The target is an Hpt domain-containing protein from unclassified Colwelliaceae.

Target sequence: MIKNAKIDLTGFWEVFAGDTDTAAEVVNMFSDYAPILLDEIDVALENLNSEVMLLKIHQLKGTIAYLGFSDISHLIKSIEESIKERGLPSGANDYERLKEEITILEECLVKEVLKE

Starting minibinder sequence: DAERILDEFLKRLKKKLEKSGGSPSPLDVQAAFASVLADFSDPIEEDKEFKRKLRRVLKEFLRILREKERR

Structure prediction before any mutation:
């Protein structure tokens, strides 16, 4: 994991209030399902299917917002707006950045919450 | 009023699960929950009491997901 300050877990731990068992279950769920969502978004983008991309990225936004990562949630909202205003492939470069951030986040949560 | 917001969250979640048909898959259940979370992202970020109450709903949701995956 990159050790820069980009992944701030303060919001995450505020959500769970020290309930490490629930936090671990949520991280396991996120780790299982986020790659599935990202793969579906990748396919939708390749096919320029804005309806499917918006549906799946909306689901990702909800999970990210709940976990307390508002900067990433706002990036997702910005991507949604770009697609709605201009259509695909608008927002594709920001989505590639989002994928990198989700990957880094997943690795950080596994390491810090699951103690891997 | 966190309780009223939570009631609206649960009503919307139930409505989405009904639209998924009679036996939603674990992925369908997760997708519905995530979509409703996105609909309530402003209260999640702004209302600490709602966010705290939502944690209890999340625990029950995780229990349901685990039960469906065991099938």
């Amino acid at each position: 994991m990159i050790k820069n300050a980009k992944i701030d877990l303060t919001g995450f731990w505020e959500v769970f209030a020290g309930d490490t068992d629930t936090a671990a279950e949520v991280v396991n769920m996120f780790s299982d399902y986020a790659p599935i969502l990202l793969d579906e978004i990748d396919v939708a983008l390749e096919n320029l299917n804005s309806e499917v991309m918006l549906l799946k990225i909306h689901q990702l936004k909800g999970t990210i917002a709940y976990l307390g990562f508002s900067d990433i949630s706002h990036l997702i909202k910005s991507i949604e707006e770009s697609i709605k205003e201009r259509g695909l492939p608008s927002g594709a470069n920001d989505y590639e950045r989002l994928k990198e951030e989700i990957t880094i986040l997943e690795e950080c949560l596994v390491k810090e919450v699951l103690k891997e | 009023d966190a309780e009223r917001i939570l009631d609206e969250f649960l009503k919307r979640l139930k409505k989405k699960l009904e639209k998924s048909g009679g036996s939603p898959s674990p992925l369908d259940v997760q997708a519905a929950f995530a979509s409703v979370l996105a609909d309530f992202s402003d209260p999640i970020e702004e209302d600490k009491e709602f966010k705290r109450k939502l944690r209890r709903v999340l625990k029950e949701f995780l229990r349901i997901l685990r039960e469906k995956e065991r099938r």

All structures and binding outcomes here are computed predictions, not measurements.

## Step 1: position 38

Binder Ala38, in helix 2, rests against target His58. Is the Ala38Phe variant predicted to be the better binder?

No, it is predicted to be far worse, and the starting design remains the running best. No reliable bound arrangement emerges, perhaps because the ring needs more room than this spot offers.

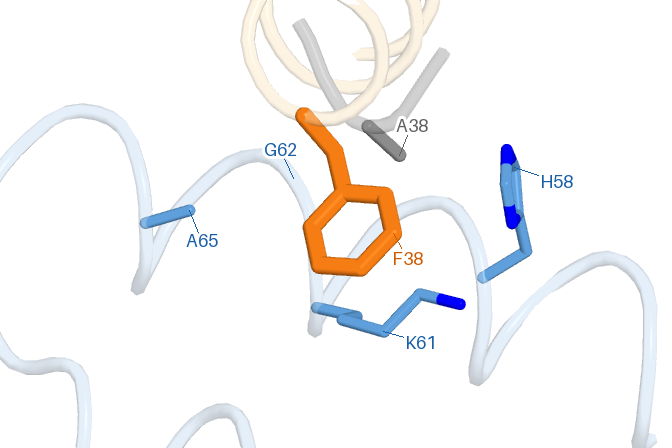
Ala38Phe, with the old side chain gray, the new one orange, and target His58, Lys61, Gly62 and Ala65 blue. Each close-up shows one of several predicted models, with close polar atoms joined by dashes; the discussion ignores those that don't recur across predictions.

## Step 2: position 45

Binder Glu45, in helix 2, grazes target Ala65, Ser70, Ser73 and His74. Does Glu45Lys strengthen the predicted hold on the target?

No, predicted binding stays roughly level, and the swap is dropped. Lysine finds no lasting partner, suggesting that charge matters little here.

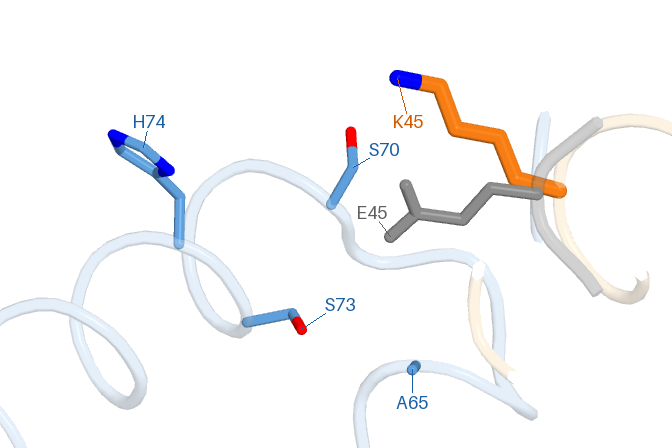
Glu45Lys beside target Ala65, Ser70, Ser73 and His74.

## Step 3: positions 26 and 54

Binder Pro26 in helix 2 has no stable target contact, while Leu54 in helix 3 leans on target Tyr66. True or false: Pro26Gly with Leu54Ala leaves predicted binding about equal to the running best's?

True, and neither is kept. Ala54 only brushes target Tyr66, but new contacts may compensate, including binder Phe61 against target Met29.

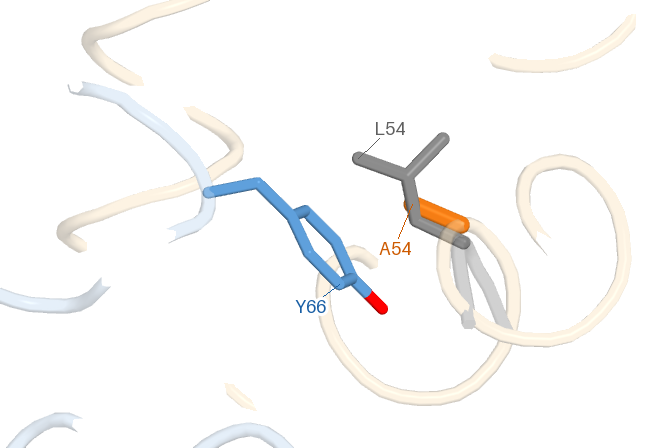
Leu54Ala beside target Tyr66.

## Step 4: position 35

Binder Ser35, in helix 2, shares a backbone hydrogen bond with target His58. Is Ser35Ile predicted to bind better?

No, it is predicted comparable and is set aside. Isoleucine loses that bond and packs against target Gln59, apparently an even trade.

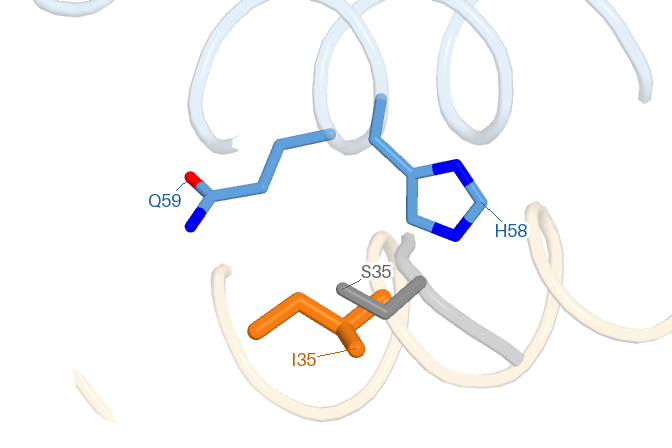
Ser35Ile beside target His58 and Gln59.

## Step 5: positions 38, 39, 44 and 66

In binder helix 2, Ala38 touches target His58, Asp39 hydrogen-bonds to it, and Ile44 meets target Tyr66. In helix 3, Arg66 forms a salt bridge with target Glu25. Do Ala38Ser, Asp39Leu, Ile44Arg and Arg66Lys together strengthen predicted binding?

No, predicted binding weakens, and all are discarded. The variant cannot be placed reliably on the target, and no single swap can be blamed.

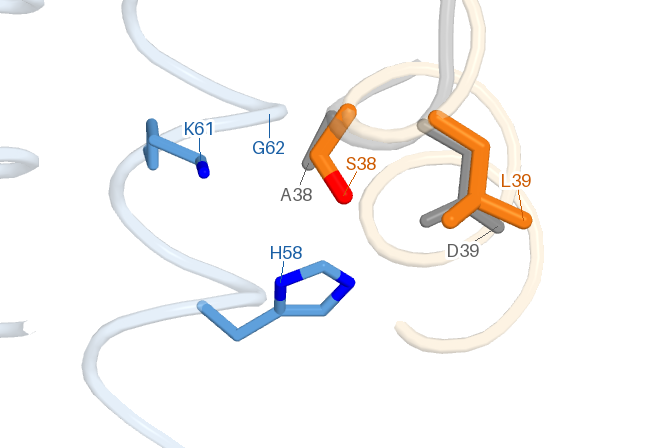
Ala38Ser and Asp39Leu beside target His58, Lys61 and Gly62.

## Step 6: positions 27, 31, 45 and 62

Binder Leu27, Ala31 and Glu45 in helix 2 only skim the target, while Leu62 in helix 3 lies against target Glu25 and Met29. True or false: Leu27Ile, Ala31Val, Glu45Ser and Leu62Glu together leave predicted binding about equal?

False; the variant is predicted to bind worse and is dropped. Its placement is uncertain. Repulsion between binder Glu62 and target Glu25 is plausible, though that swap is not tested alone.

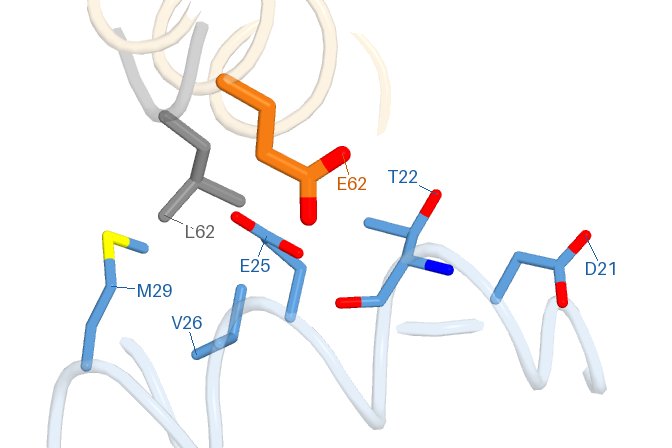
Leu62Glu beside target Thr22, Glu25, Val26 and Met29.

## Step 7: position 30

Binder Gln30, in helix 2, sits against target Tyr33. Is Gln30Leu predicted to be the better binder?

Yes, it is predicted to be far better and becomes the running best. Leucine touches both Tyr33 and Met29 of the target, a hydrophobic patch that probably suits it better than a polar amide. Binder Ala38 also reaches target Lys61, and binder Lys51 gains a backbone hydrogen bond with target Tyr66.

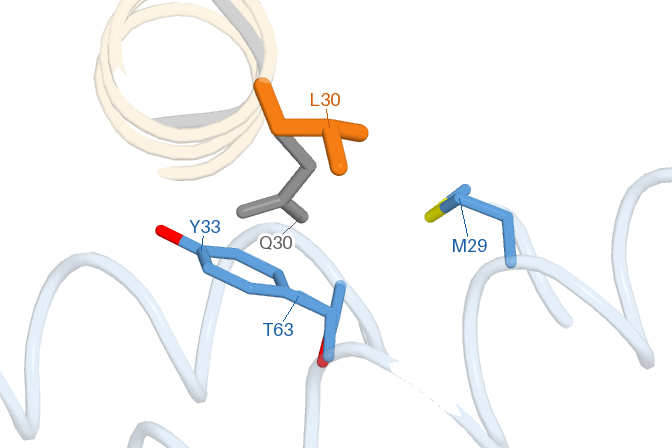
Gln30Leu beside target Met29, Tyr33 and Thr63.

## Step 8: position 34

Binder Ala34, in helix 2, nestles against target Gln59. Does Ala34Asn strengthen the modelled hold?

No, modelled binding gets far weaker, so alanine stays. Asparagine keeps that contact and hydrogen-bonds to target Thr63, but binder Ile44 loses target Ala65 and Tyr66. The larger side chain may push the helix out of position.

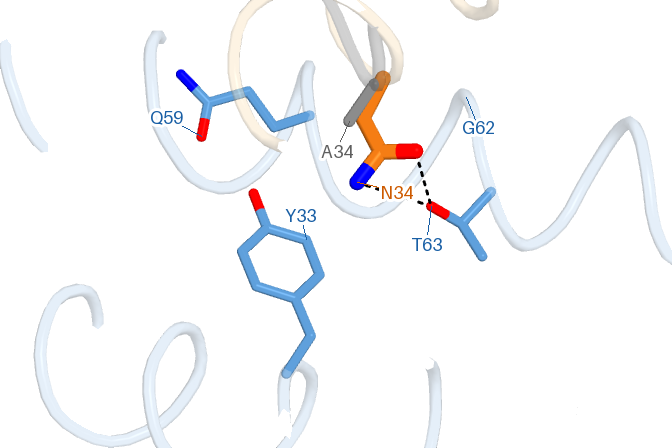
Ala34Asn beside target Tyr33, Gln59, Gly62 and Thr63.

## Step 9: positions 48 and 51

In binder helix 3, Lys48 has no lasting target contact, while Lys51 touches target Val15 and Tyr66, with a backbone hydrogen bond to the latter. True or false: Lys48Ala with Lys51Arg is predicted to match the running best?

False; the variant is predicted to bind better, and both swaps carry forward. Arg51 keeps the contacts with target Tyr66, and Ala48 makes none. Binder Arg55 gains packing with target Phe16 and Thr22, while binder Lys59 loses its salt bridge to target Asp19. Helix 3 may settle differently, but neither swap can take sole credit.

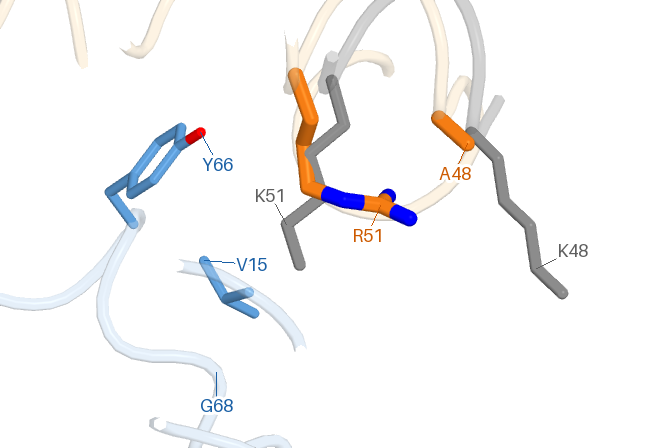
Lys51Arg and Lys48Ala with target Val15, Tyr66 and Gly68.

## Step 10: position 9

Binder Phe9, in helix 1, makes no consistent contact with the target. Is Phe9Met predicted to bind better?

No, it is predicted worse, so phenylalanine stays. Methionine makes no such contact either, and mixed changes elsewhere give no clear explanation. The ring may support the binder's own fold.

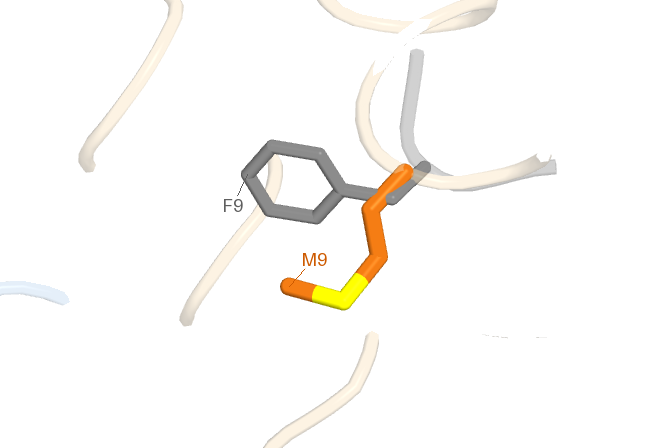
Phe9Met, with no target residue near enough to draw.

## Step 11: positions 31, 37, 38 and 45

Along binder helix 2, Ala31 touches target Tyr33, Leu37 meets target Gly62, Ala38 meets target His58 and Lys61, and Glu45 skims the surface. Do Ala31Asp, Leu37Met, Ala38Gly and Glu45Ala strengthen predicted binding?

Yes, predicted binding strengthens, and all four join the running best. Asp31 hydrogen-bonds with target Tyr33 and Gln59 and forms a salt bridge with target Lys56. Met37 spans target Gly62 and Tyr66, while Gly38 and Ala45 make little or no contact. The charge pairing and methionine's flexible reach may both help, though neither is isolated.

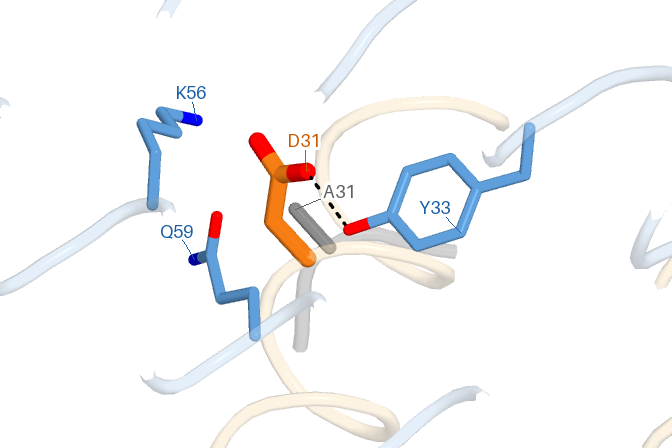
Ala31Asp beside target Tyr33, Lys56 and Gln59.

## Step 12: positions 34 and 51

Binder Ala34 now lies against target Tyr33 and Gln59, and binder Arg51 only grazes target Val15. True or false: Ala34Ile with Arg51Glu leaves predicted binding about equal?

False; predicted binding is far worse, and both are rejected. No dependable complex emerges. Branched isoleucine may crowd position 34, although the charge reversal could also contribute.

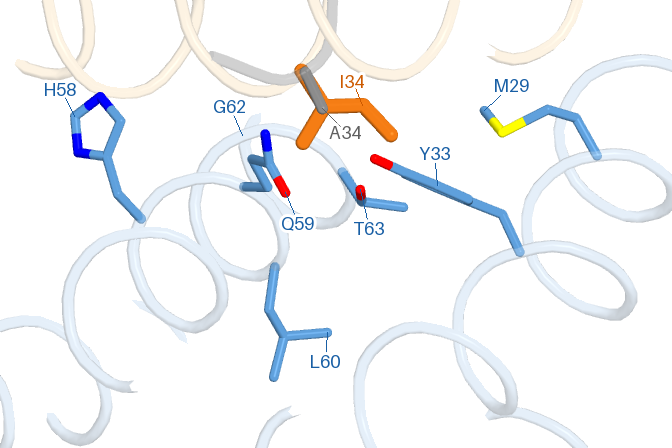
Ala34Ile laid onto the earlier design's pose, near target Tyr33, Gln59, Gly62 and Thr63.

## Step 13: positions 30, 34, 41 and 59

In binder helix 2, Leu30 touches target Met29 and Tyr33, Ala34 touches target Tyr33 and Gln59, and Ser41 brushes target Lys61 and Ala65. In helix 3, Lys59 again pairs with target Asp19 and touches target Thr22. Is the Leu30Ile, Ala34Gly, Ser41Ile and Lys59Arg variant predicted to bind better?

No, it is predicted far worse and is discarded. Ile30 keeps its partners, Arg59 keeps only the salt bridge, and Ile41 packs against target Lys61, Ala65, His74 and Lys77. Gly34 scarcely reaches the target, making it a suspect, though the swaps are not separated.

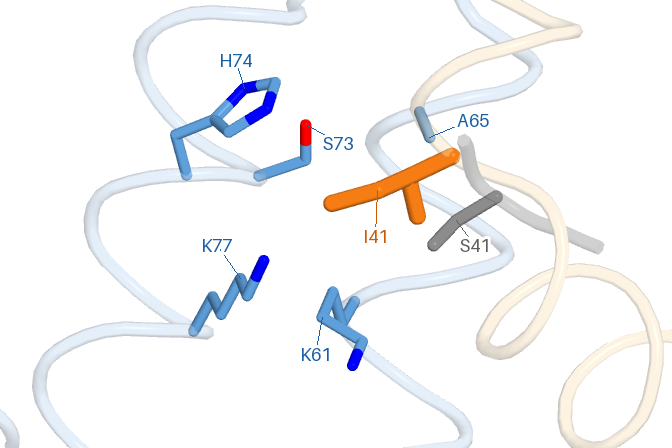
Ser41Ile beside target Lys61, Ala65, His74 and Lys77.

## Step 14: positions 44 and 59

Binder Ile44 rests on target Ala65 and Tyr66, while binder Lys59 engages target Asp19 and Thr22. Do Ile44Leu and Lys59Leu tighten the predicted hold?

No, predicted binding weakens, and neither is kept. Both leucines preserve the packing, but Leu59 cannot form the salt bridge to target Asp19. That loss may matter, as may the altered shape at 44.

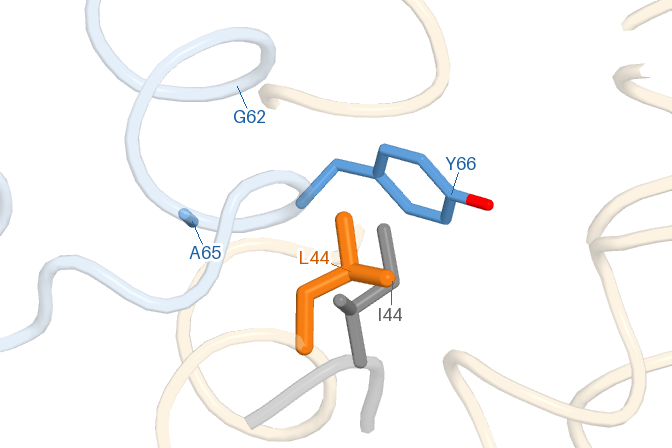
Ile44Leu beside target Gly62, Ala65 and Tyr66.

## Step 15: position 37

Binder Met37 covers target Gly62 and Tyr66. True or false: Met37Gly and the running best are predicted to bind about equally?

False; the variant is predicted far worse, so methionine stays. Gly37 only grazes target Gly62, and binder Asp31 loses its salt bridge to target Lys56. Glycine facing glycine probably leaves a hollow and may loosen the helix.

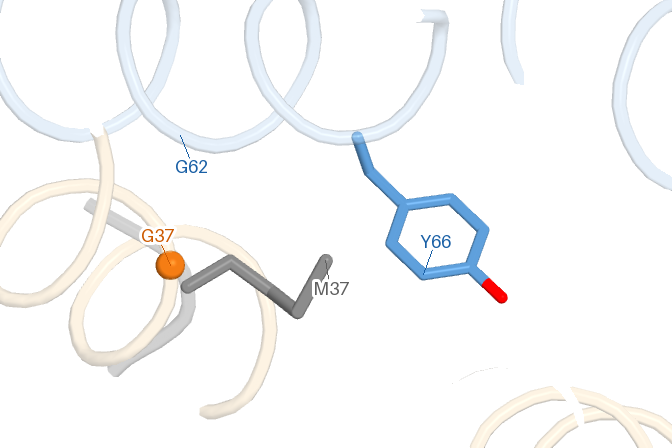
Met37Gly beside target Gly62 and Tyr66.

## Step 16: positions 34 and 45

Binder Ala34 contacts target Tyr33 and Gln59, while binder Ala45 has no steady partner. Is Ala34Gly with Ala45Met predicted to bind better?

No, the pair is predicted far worse and is dropped. Met45 reaches target Ser70 and Ser73, but Gly34 makes only faint contact. Both Gly34 variants fare badly, suggesting that alanine's methyl group matters for packing or helix stability.

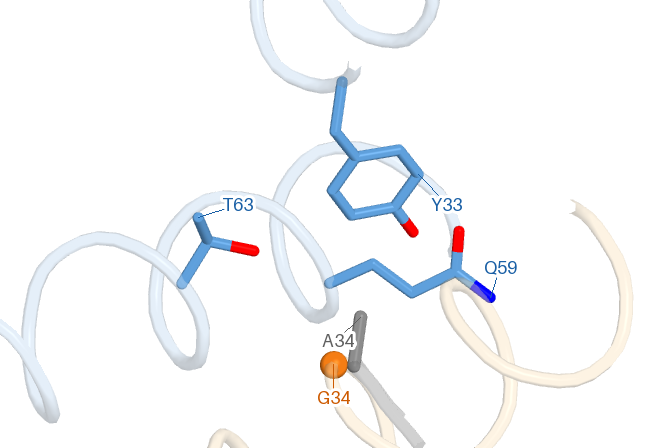
Ala34Gly beside target Tyr33, Gln59 and Thr63.

## Step 17: position 27

Binder Leu27 now leans on target Tyr33. Does Leu27Ala strengthen computed binding?

No, computed binding gets weaker, so leucine stays. Alanine loses the contact, probably being too short to cover the ring.

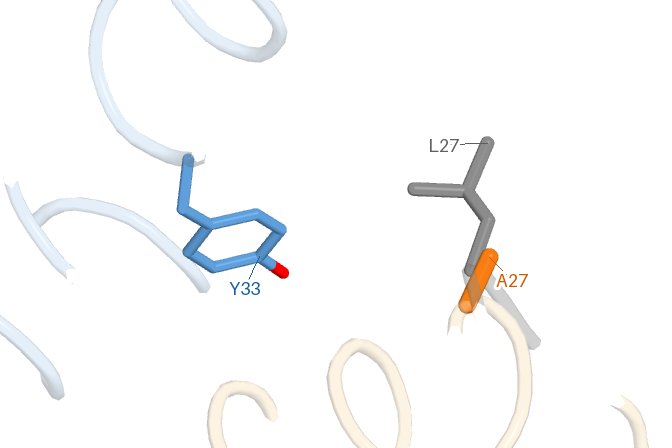
Leu27Ala beside target Tyr33.

## Step 18: position 1

Binder Asp1, in the loop that starts the chain, has no stable target contact. True or false: Asp1Ser leaves predicted binding about equal?

True, and the swap is not kept. Serine also lacks a target partner, which likely explains why little changes.

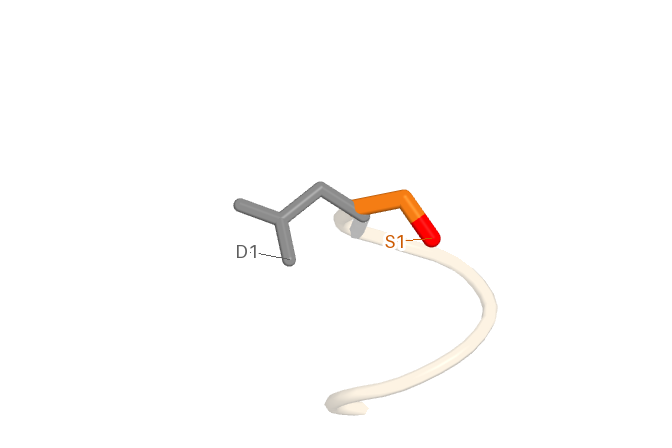
Asp1Ser, with no target residue near enough to draw.

## What this target wants

The overall best is the design from step 11, predicted to bind far better than the start, with a confidently modelled interface. It carries Gln30Leu, Ala31Asp, Leu37Met, Ala38Gly, Glu45Ala, Lys48Ala and Lys51Arg.

Final sequence: DAERILDEFLKRLKKKLEKSGGSPSPLDVLDAFASVMGDFSDPIAEDAEFRRKLRRVLKEFLRILREKERR

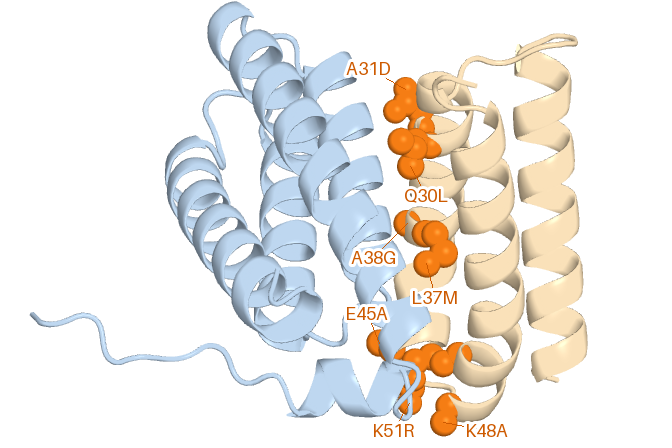
The final complex, with the target pale blue, the binder pale orange and side chains that differ from the start as orange spheres.

The predictions favor hydrophobic packing along binder helix 2: leucines at 27 and 30 on the target's Met29 and Tyr33 patch, a long nonpolar side chain at 37 over target Gly62 and Tyr66, and Ile44 against target Ala65 and Tyr66. They favor alanine at 34 and a small residue at 38. Binder Asp31, introduced alongside other swaps, complements target Lys56, while binder Ser35 and Asp39 hydrogen-bond with target His58, and binder Asp42 pairs with target Lys77.

In helix 3, the favored design sets Leu58 and Leu62 against the surface around target Val26, and Arg55 against target Phe16. Positive side chains at 59 and 66 meet target Asp19 and Glu25.

The predictions argue against a bulky ring at binder position 38, trimming 27 or 37, and replacing Phe9 with methionine. Every variant that enlarges or shrinks Ala34 is predicted far worse, even when it adds contacts. An acid at 62 and a nonpolar residue at 59 also look unfavorable, though each is tested only in combination.